The target is Cilia- and flagella-associated protein 36.

Target sequence: MASSIITRAAEFCSSPKFERVFDNFARDHADVFIDATEAKGGDVEHKHEYKELHDQYLKLFEEELSEFVESEGATIEEFFKECREIHDGQYTALFDEHTYAWFVDHLLACMDYKHFYGLMVNEARRLHQRK

Starting binder: SYLLIIKLGIIFEAAYARRGPSVSGEEAEIFEKGFALRKRLMKKFEEASEEEEKEIADELSDEEQDIIQDVVRLLRKLLRANQ

In silico complex, binder last:
């Protein structure tokens, strides 16, 4: 293994295979958000189901990332330890690297409920327009 | 659950806090709430078994979840500004 587990995980999370898993999630659950496509001006009821699906989306991300890390010969706890060591010792250098910065932004985007909501509403709108 | 994402968020929040105050008063207040939450969660996680950590993550109040969301959005803003 020539590169760090974090570098390899970042490359995995930007891969088409990884993205397809979440695209499929969005397609499979988009109909739940159809009522949201009709809302205007931010006057939107955020159903309990939306938060539950965001939780499922995060769990899916966690499972896929953990599976990749283990397939590379590491544990998820070693992954956390390496993240912590990088932040403790070389934080600025990490945020100057394109791949790591993209990975951090991707993780933060997944955690961002408003980002998730927007993705799901866009997919629902796309499906509605097909009809 | 949020467990993995909470642990990563704690790590990233700590890293951004070391940059010092370069944020507005509103953004500084968000970090202050996030730091307080981080300290409480880290203390609970240090004393917790693996299963207790999951319970802690599942029992976050609506207010605590709102704090996490505000911190996530602020970290994204700061990260993009450094690009």

Every structure and outcome here is a computed prediction, not a laboratory measurement.

Q: What does I5V/F12L, in the binder's first helix, do?

A: Predicted affinity falls. In the starting binder, I5 touches target L58 and M111, while F12 rests against target H87, V104, L107 and L108. Both substitutions shrink a hydrophobic side chain, which may loosen the fit, but the variant has no reliable pose to confirm this.

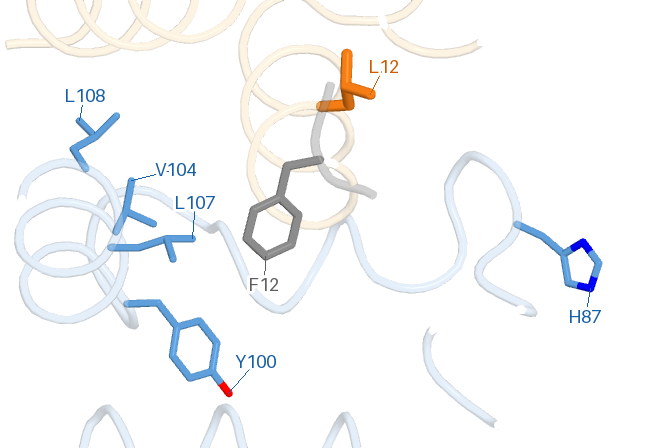
F12L near target H87, V104 and L108, with the old side chain gray, the new one orange and target residues blue. The close-ups each come from a single predicted structure, whose polar contacts are dashed; the text goes by what most predictions agree on, which may be fewer bonds.

Q: How does I11L/F12L compare with the start?

A: It is far inferior by the score. Binder I11 lies against target C83, R84 and H87. Two leucines keep this stretch hydrophobic, yet the binder's placement becomes uncertain, suggesting that shape matters too.

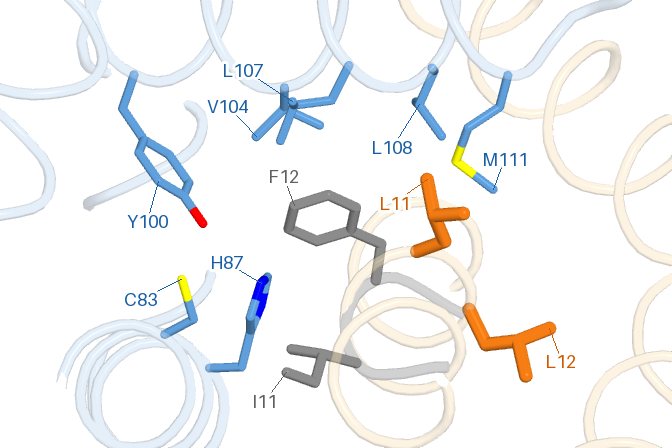
I11L/F12L overlaid on the earlier pose, near target C83, H87 and L107.

Q: What about F12I/Y16W, along the same helix?

A: Predicted affinity falls steeply, and no clear pose emerges. Binder Y16 has no consistent target partner to lose, so removing the F12 ring is the likelier cause, although the bulky tryptophan may contribute.

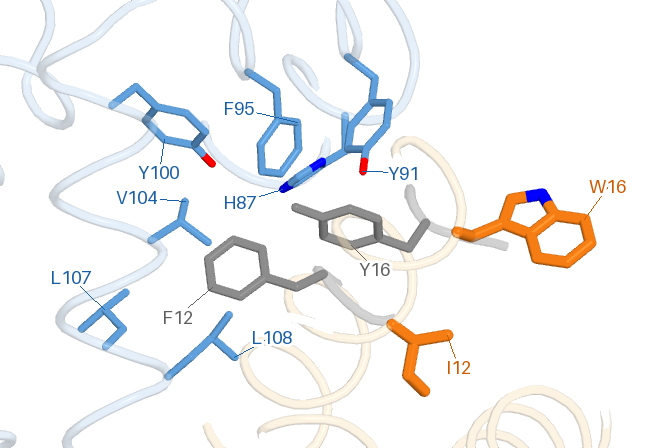
F12I/Y16W on the earlier pose, with target H87, Y91 and F95.

Q: How does the binder fare with the two charges of Y2R/I5D?

A: It is greatly inferior by the score, with its docking unresolved. Binder Y2 and I5 both cover target L58. Charged groups are costly to pull out of water and probably suit this nonpolar surface poorly.

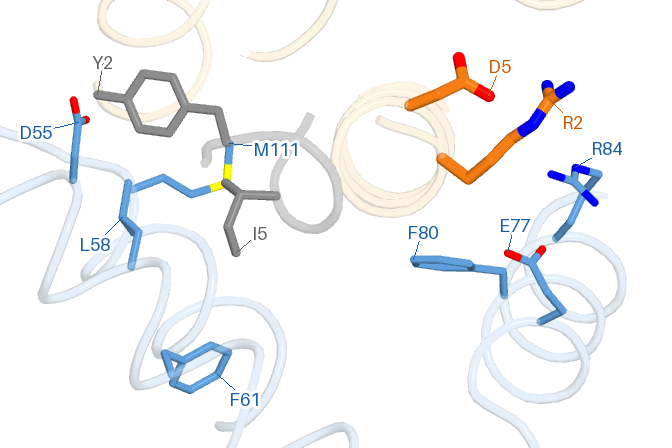
Y2R/I5D on the earlier pose, with target D55, L58 and M111.

Q: What follows from A15Y/Y16V, farther along the first helix?

A: Predicted affinity falls. The binder's small A15 touches target H87, whereas Y16 has no regular contact. Tyrosine might crowd that histidine, but the variant's position is too uncertain to tell.

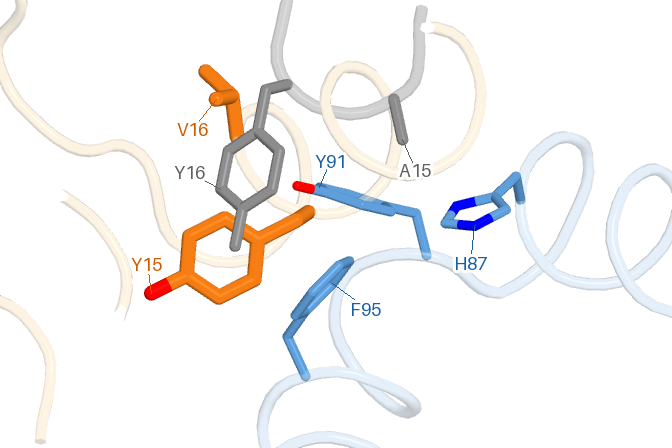
A15Y/Y16V on the earlier pose, beside target H87, Y91 and F95.

Q: Where does L4N/F12L stand?

A: By the score, it is far inferior to the start. Binder L4 sits against target E62 and F80. Making it polar while also shrinking F12 plausibly weakens two packing sites, and no dependable pose remains.

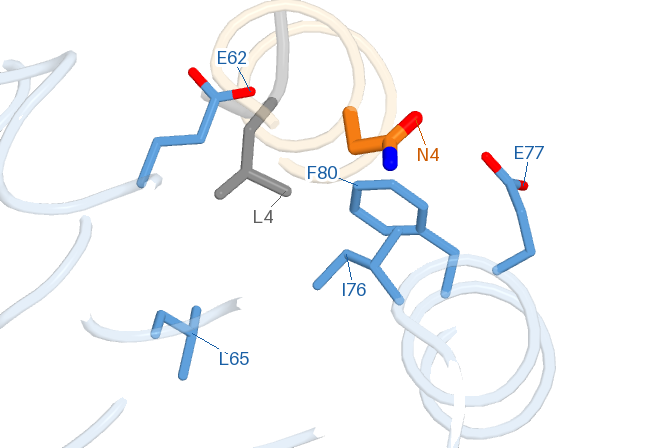
L4N on the earlier pose, near target E62 and F80.

Q: What happens with E59N/Q65W, in the third and fourth helices?

A: Predicted affinity rises, making this the best design so far. Neither original residue holds a target contact, nor does N59, but W65 reaches target K51. Binder Y2 also gains contact with target D55, while binder R76 loses its salt bridge to target D105. Tryptophan's broad ring may add useful packing, though the trial does not separate the substitutions.

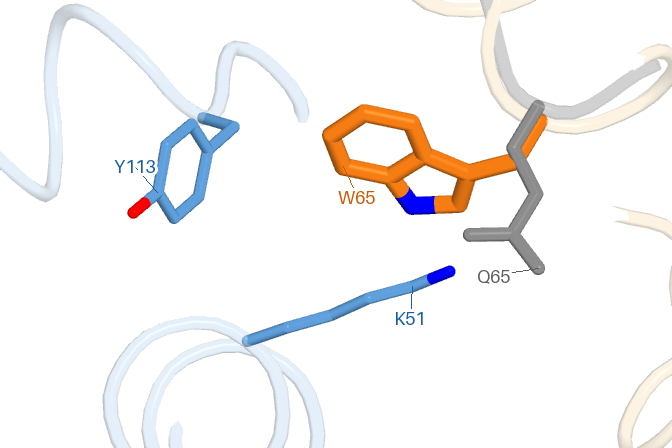
Q65W beside target K51 and Y113.

Q: Building on that design, what does Q69K/N82V do?

A: Predicted affinity falls sharply, leaving no trustworthy pose. Q69, in the binder's fourth helix, hydrogen-bonds to the backbone of target M111 and Y113; binder N82 has no stable partner. Glutamine's amide both donates and accepts hydrogen bonds, a role lysine probably cannot fill.

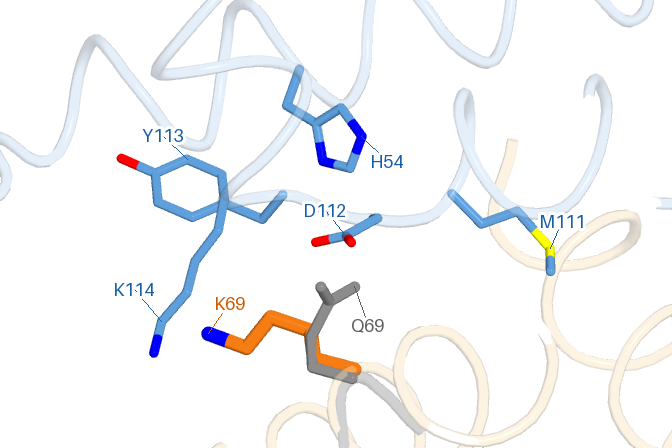
Q69K on the earlier pose, near target M111, Y113 and K114.

Q: How does Y2W/Q69L turn out?

A: It is far inferior by the score and cannot be placed reliably. Binder Y2 hydrogen-bonds to target D55 and touches target L58. Tryptophan lacks its hydroxyl, and leucine lacks the Q69 amide, so lost hydrogen bonds at either site could be responsible.

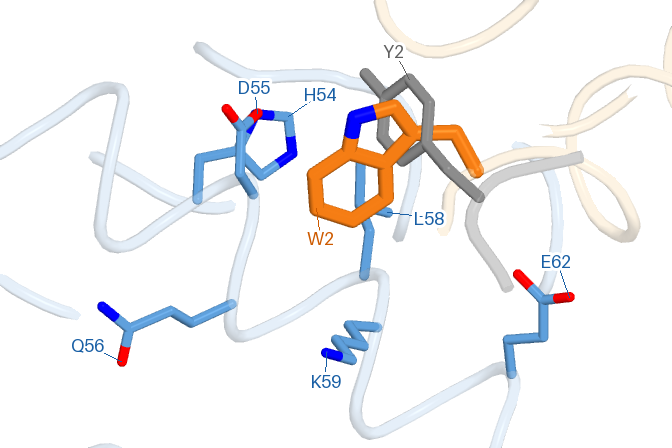
Y2W near target D55 and L58.

Q: What is the effect of F12L/R76E?

A: There is a large fall in predicted affinity, with no settled pose. Binder R76, in the fourth helix, lies across target L108 and A109 and forms a salt bridge with target D112. Glutamate would likely repel that aspartate, compounding any packing lost with F12.

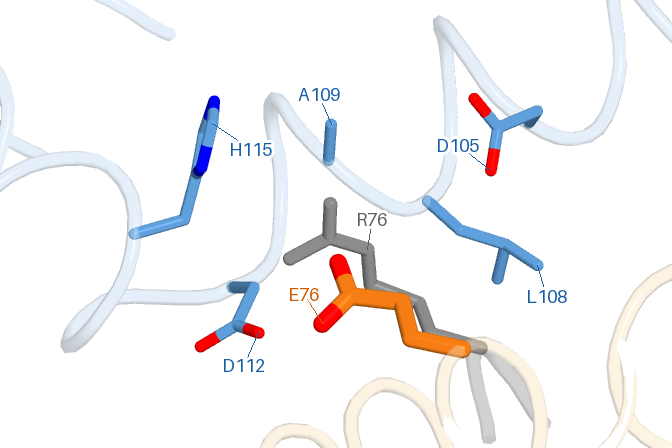
R76E on the earlier pose, with target D105, L108 and D112.

Q: What if two valines go in, as F12V/Q69V?

A: The variant is much inferior by the score, and its contacts are uncertain. Valine seems too short to fill the space of binder F12, and its side chain cannot make the hydrogen bonds of Q69.

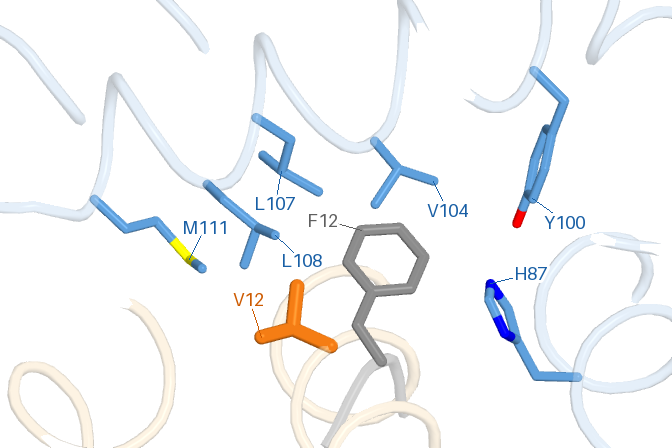
F12V on the earlier pose, among target V104, L107 and L108.

Q: How does I11A/F12L perform?

A: Predicted affinity falls heavily. In the best design so far, I11 contacts target F80 and R84. Trimming it along with its neighbour presumably removes too much hydrophobic surface, though no firm pose shows this.

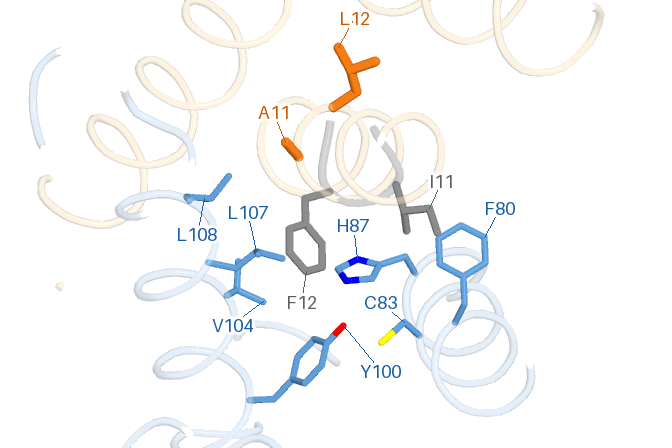
I11A/F12L on the earlier pose, near target F80, H87 and L107.

Q: What comes of S1N/K7L, at the binder's N-terminus and in its first helix?

A: It is far superior by the score and becomes the best design so far. Where binder K7 touched target F80, L7 nestles among target F79, F80 and L107. Binder S1 only grazed target E62, whereas N1 hydrogen-bonds to target D55.

The binder also shifts: its L3 now meets target E62, S66 and I76, and its Y2 leaves target D55 and L58. Leucine plausibly suits the hydrophobic cluster better than a charged lysine, but the gain belongs to the pair.

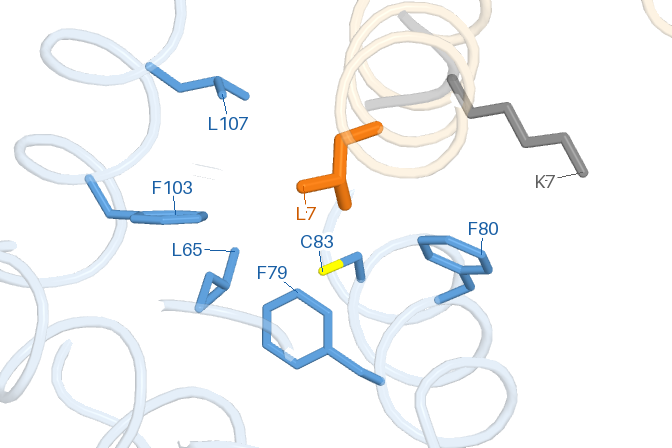
K7L among target F79, F80 and L107.

Q: From there, what does V72A/R73E do in the fourth helix?

A: Predicted affinity falls a long way. Binder V72 contacts target L108, M111 and D112, but alanine scarcely reaches L108. Binder R73 pairs with target D112 despite the like charge of target K114 nearby; E73 loses that bridge and merely brushes K114. Binder R76 also stops packing against D112. Both lost packing and reversed charge may matter.

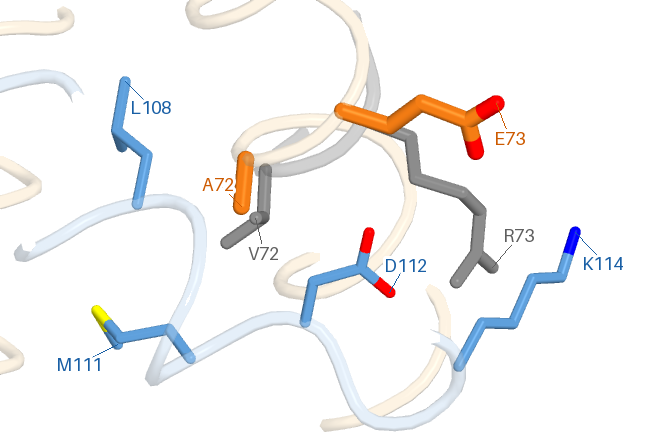
V72A/R73E near target L108, M111, D112 and K114.

Q: And L4F/R73Q?

A: Predicted affinity is about unchanged, and the substitutions are not kept. Binder F4 retains leucine's contacts with target L58, F61 and M111, trading target E62 for L107. Binder Q73 replaces the salt bridge to target D112 with a hydrogen bond. Both may preserve enough of the original chemistry, or their effects may cancel.

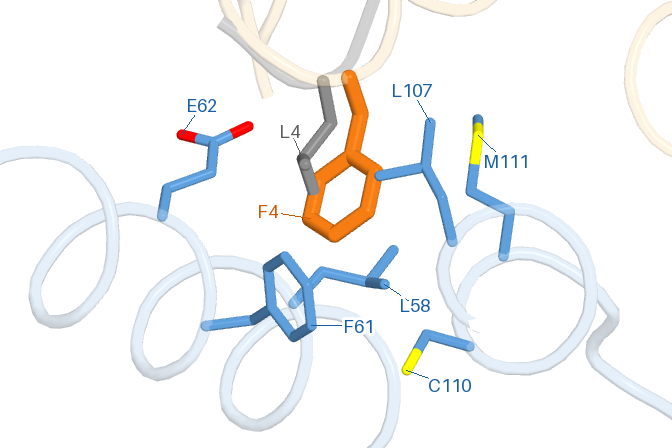
L4F among target L58, F61, L107 and M111.

Q: What results from N1S/E53R?

A: Predicted affinity rises, and both substitutions carry forward. In the third helix, binder E53 had no lasting contact, but R53 forms a salt bridge with target E77. The restored S1 gives up the hydrogen bond to target D55, while binder Y2 gains a backbone hydrogen bond with target E62. The new charge pair is a plausible contributor, and N1 appears dispensable.

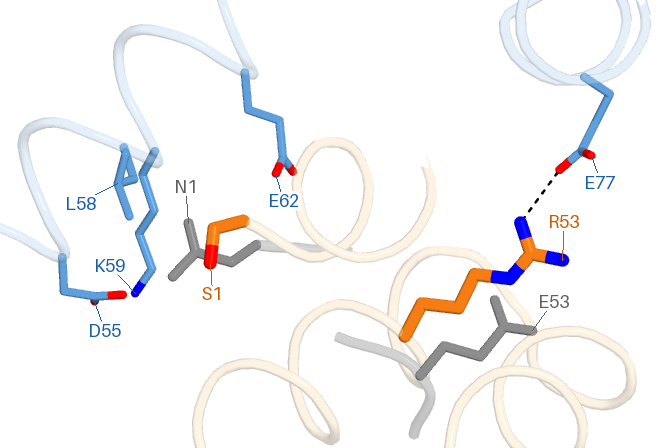
N1S/E53R with target D55, E62 and E77.

Q: How do the rings of V72Y/R76H fare?

A: The variant is far inferior by the score and lacks a convincing pose. Binder V72 and R76 both lie against target L108 and D112. Tyrosine may overfill the valine's space, while the shorter, mostly neutral histidine is unlikely to keep arginine's salt bridge.

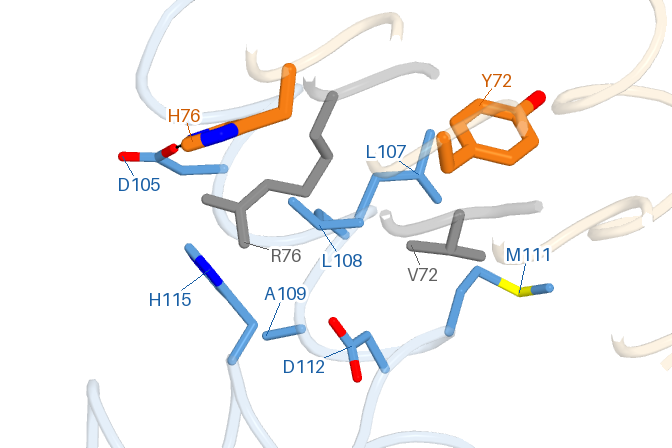
V72Y/R76H on the earlier pose, near target L108, M111 and D112.

Q: What does L3V/L4K do in the first helix?

A: Predicted affinity falls sharply. Binder V3 keeps its contacts with target E62 but loses those leucine made with target I76 and F80. Binder K4 forms a salt bridge with target D55, abandoning target L58, F61, E62, L107 and M111. The pose moves, and binder L7 comes off target F79 and F80. The bridge and some new contacts elsewhere apparently cannot repay the lost packing.

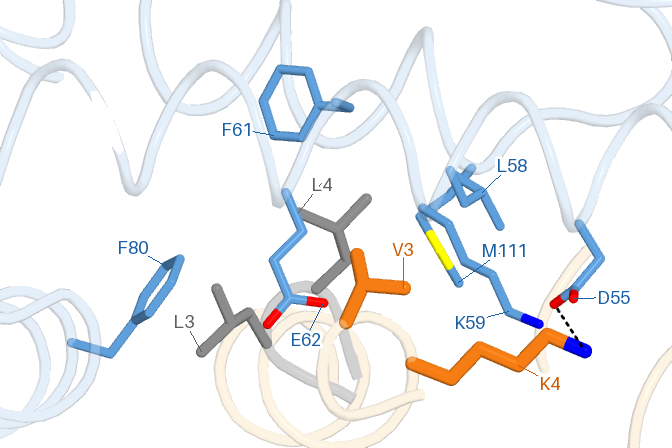
L3V/L4K with target D55, L58, E62 and F80.

The best design overall carries K7L/E53R/E59N/Q65W and is far superior to the start by the score, with a confidently predicted interface.

Final binder: SYLLIILLGIIFEAAYARRGPSVSGEEAEIFEKGFALRKRLMKKFEEASEEERKEIADNLSDEEWDIIQDVVRLLRKLLRANQ

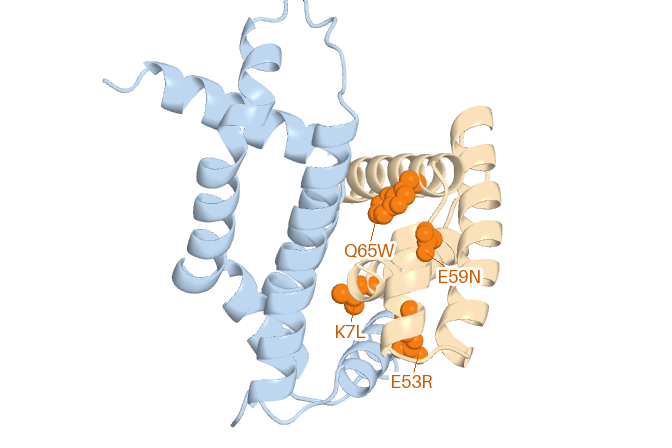
The final complex, with the target pale blue, the binder pale orange and side chains that differ from the start as orange spheres.

Against this target, the predictions favor a hydrophobic face on the binder's first helix: L3 on target I76 and F80, L4 (or perhaps phenylalanine) on target L58, F61 and M111, and L7 on target F79, F80 and L107. In the fourth helix, they favor a broad W65, now on target L58, the Q69 amide against the backbone of target M111 and Y113, and a compact V72 on target L108. Positive binder residues R53 and R76 meet target E77 and D112, respectively.

The predictions disfavor polar or charged residues on the hydrophobic face, acids near target D112, and resizing binder V72. Every variant replacing binder F12 is also inferior, although those trials use the earlier pose and F12 is not among the final contacts. Because the substitutions come in pairs, each single-position preference remains an inference.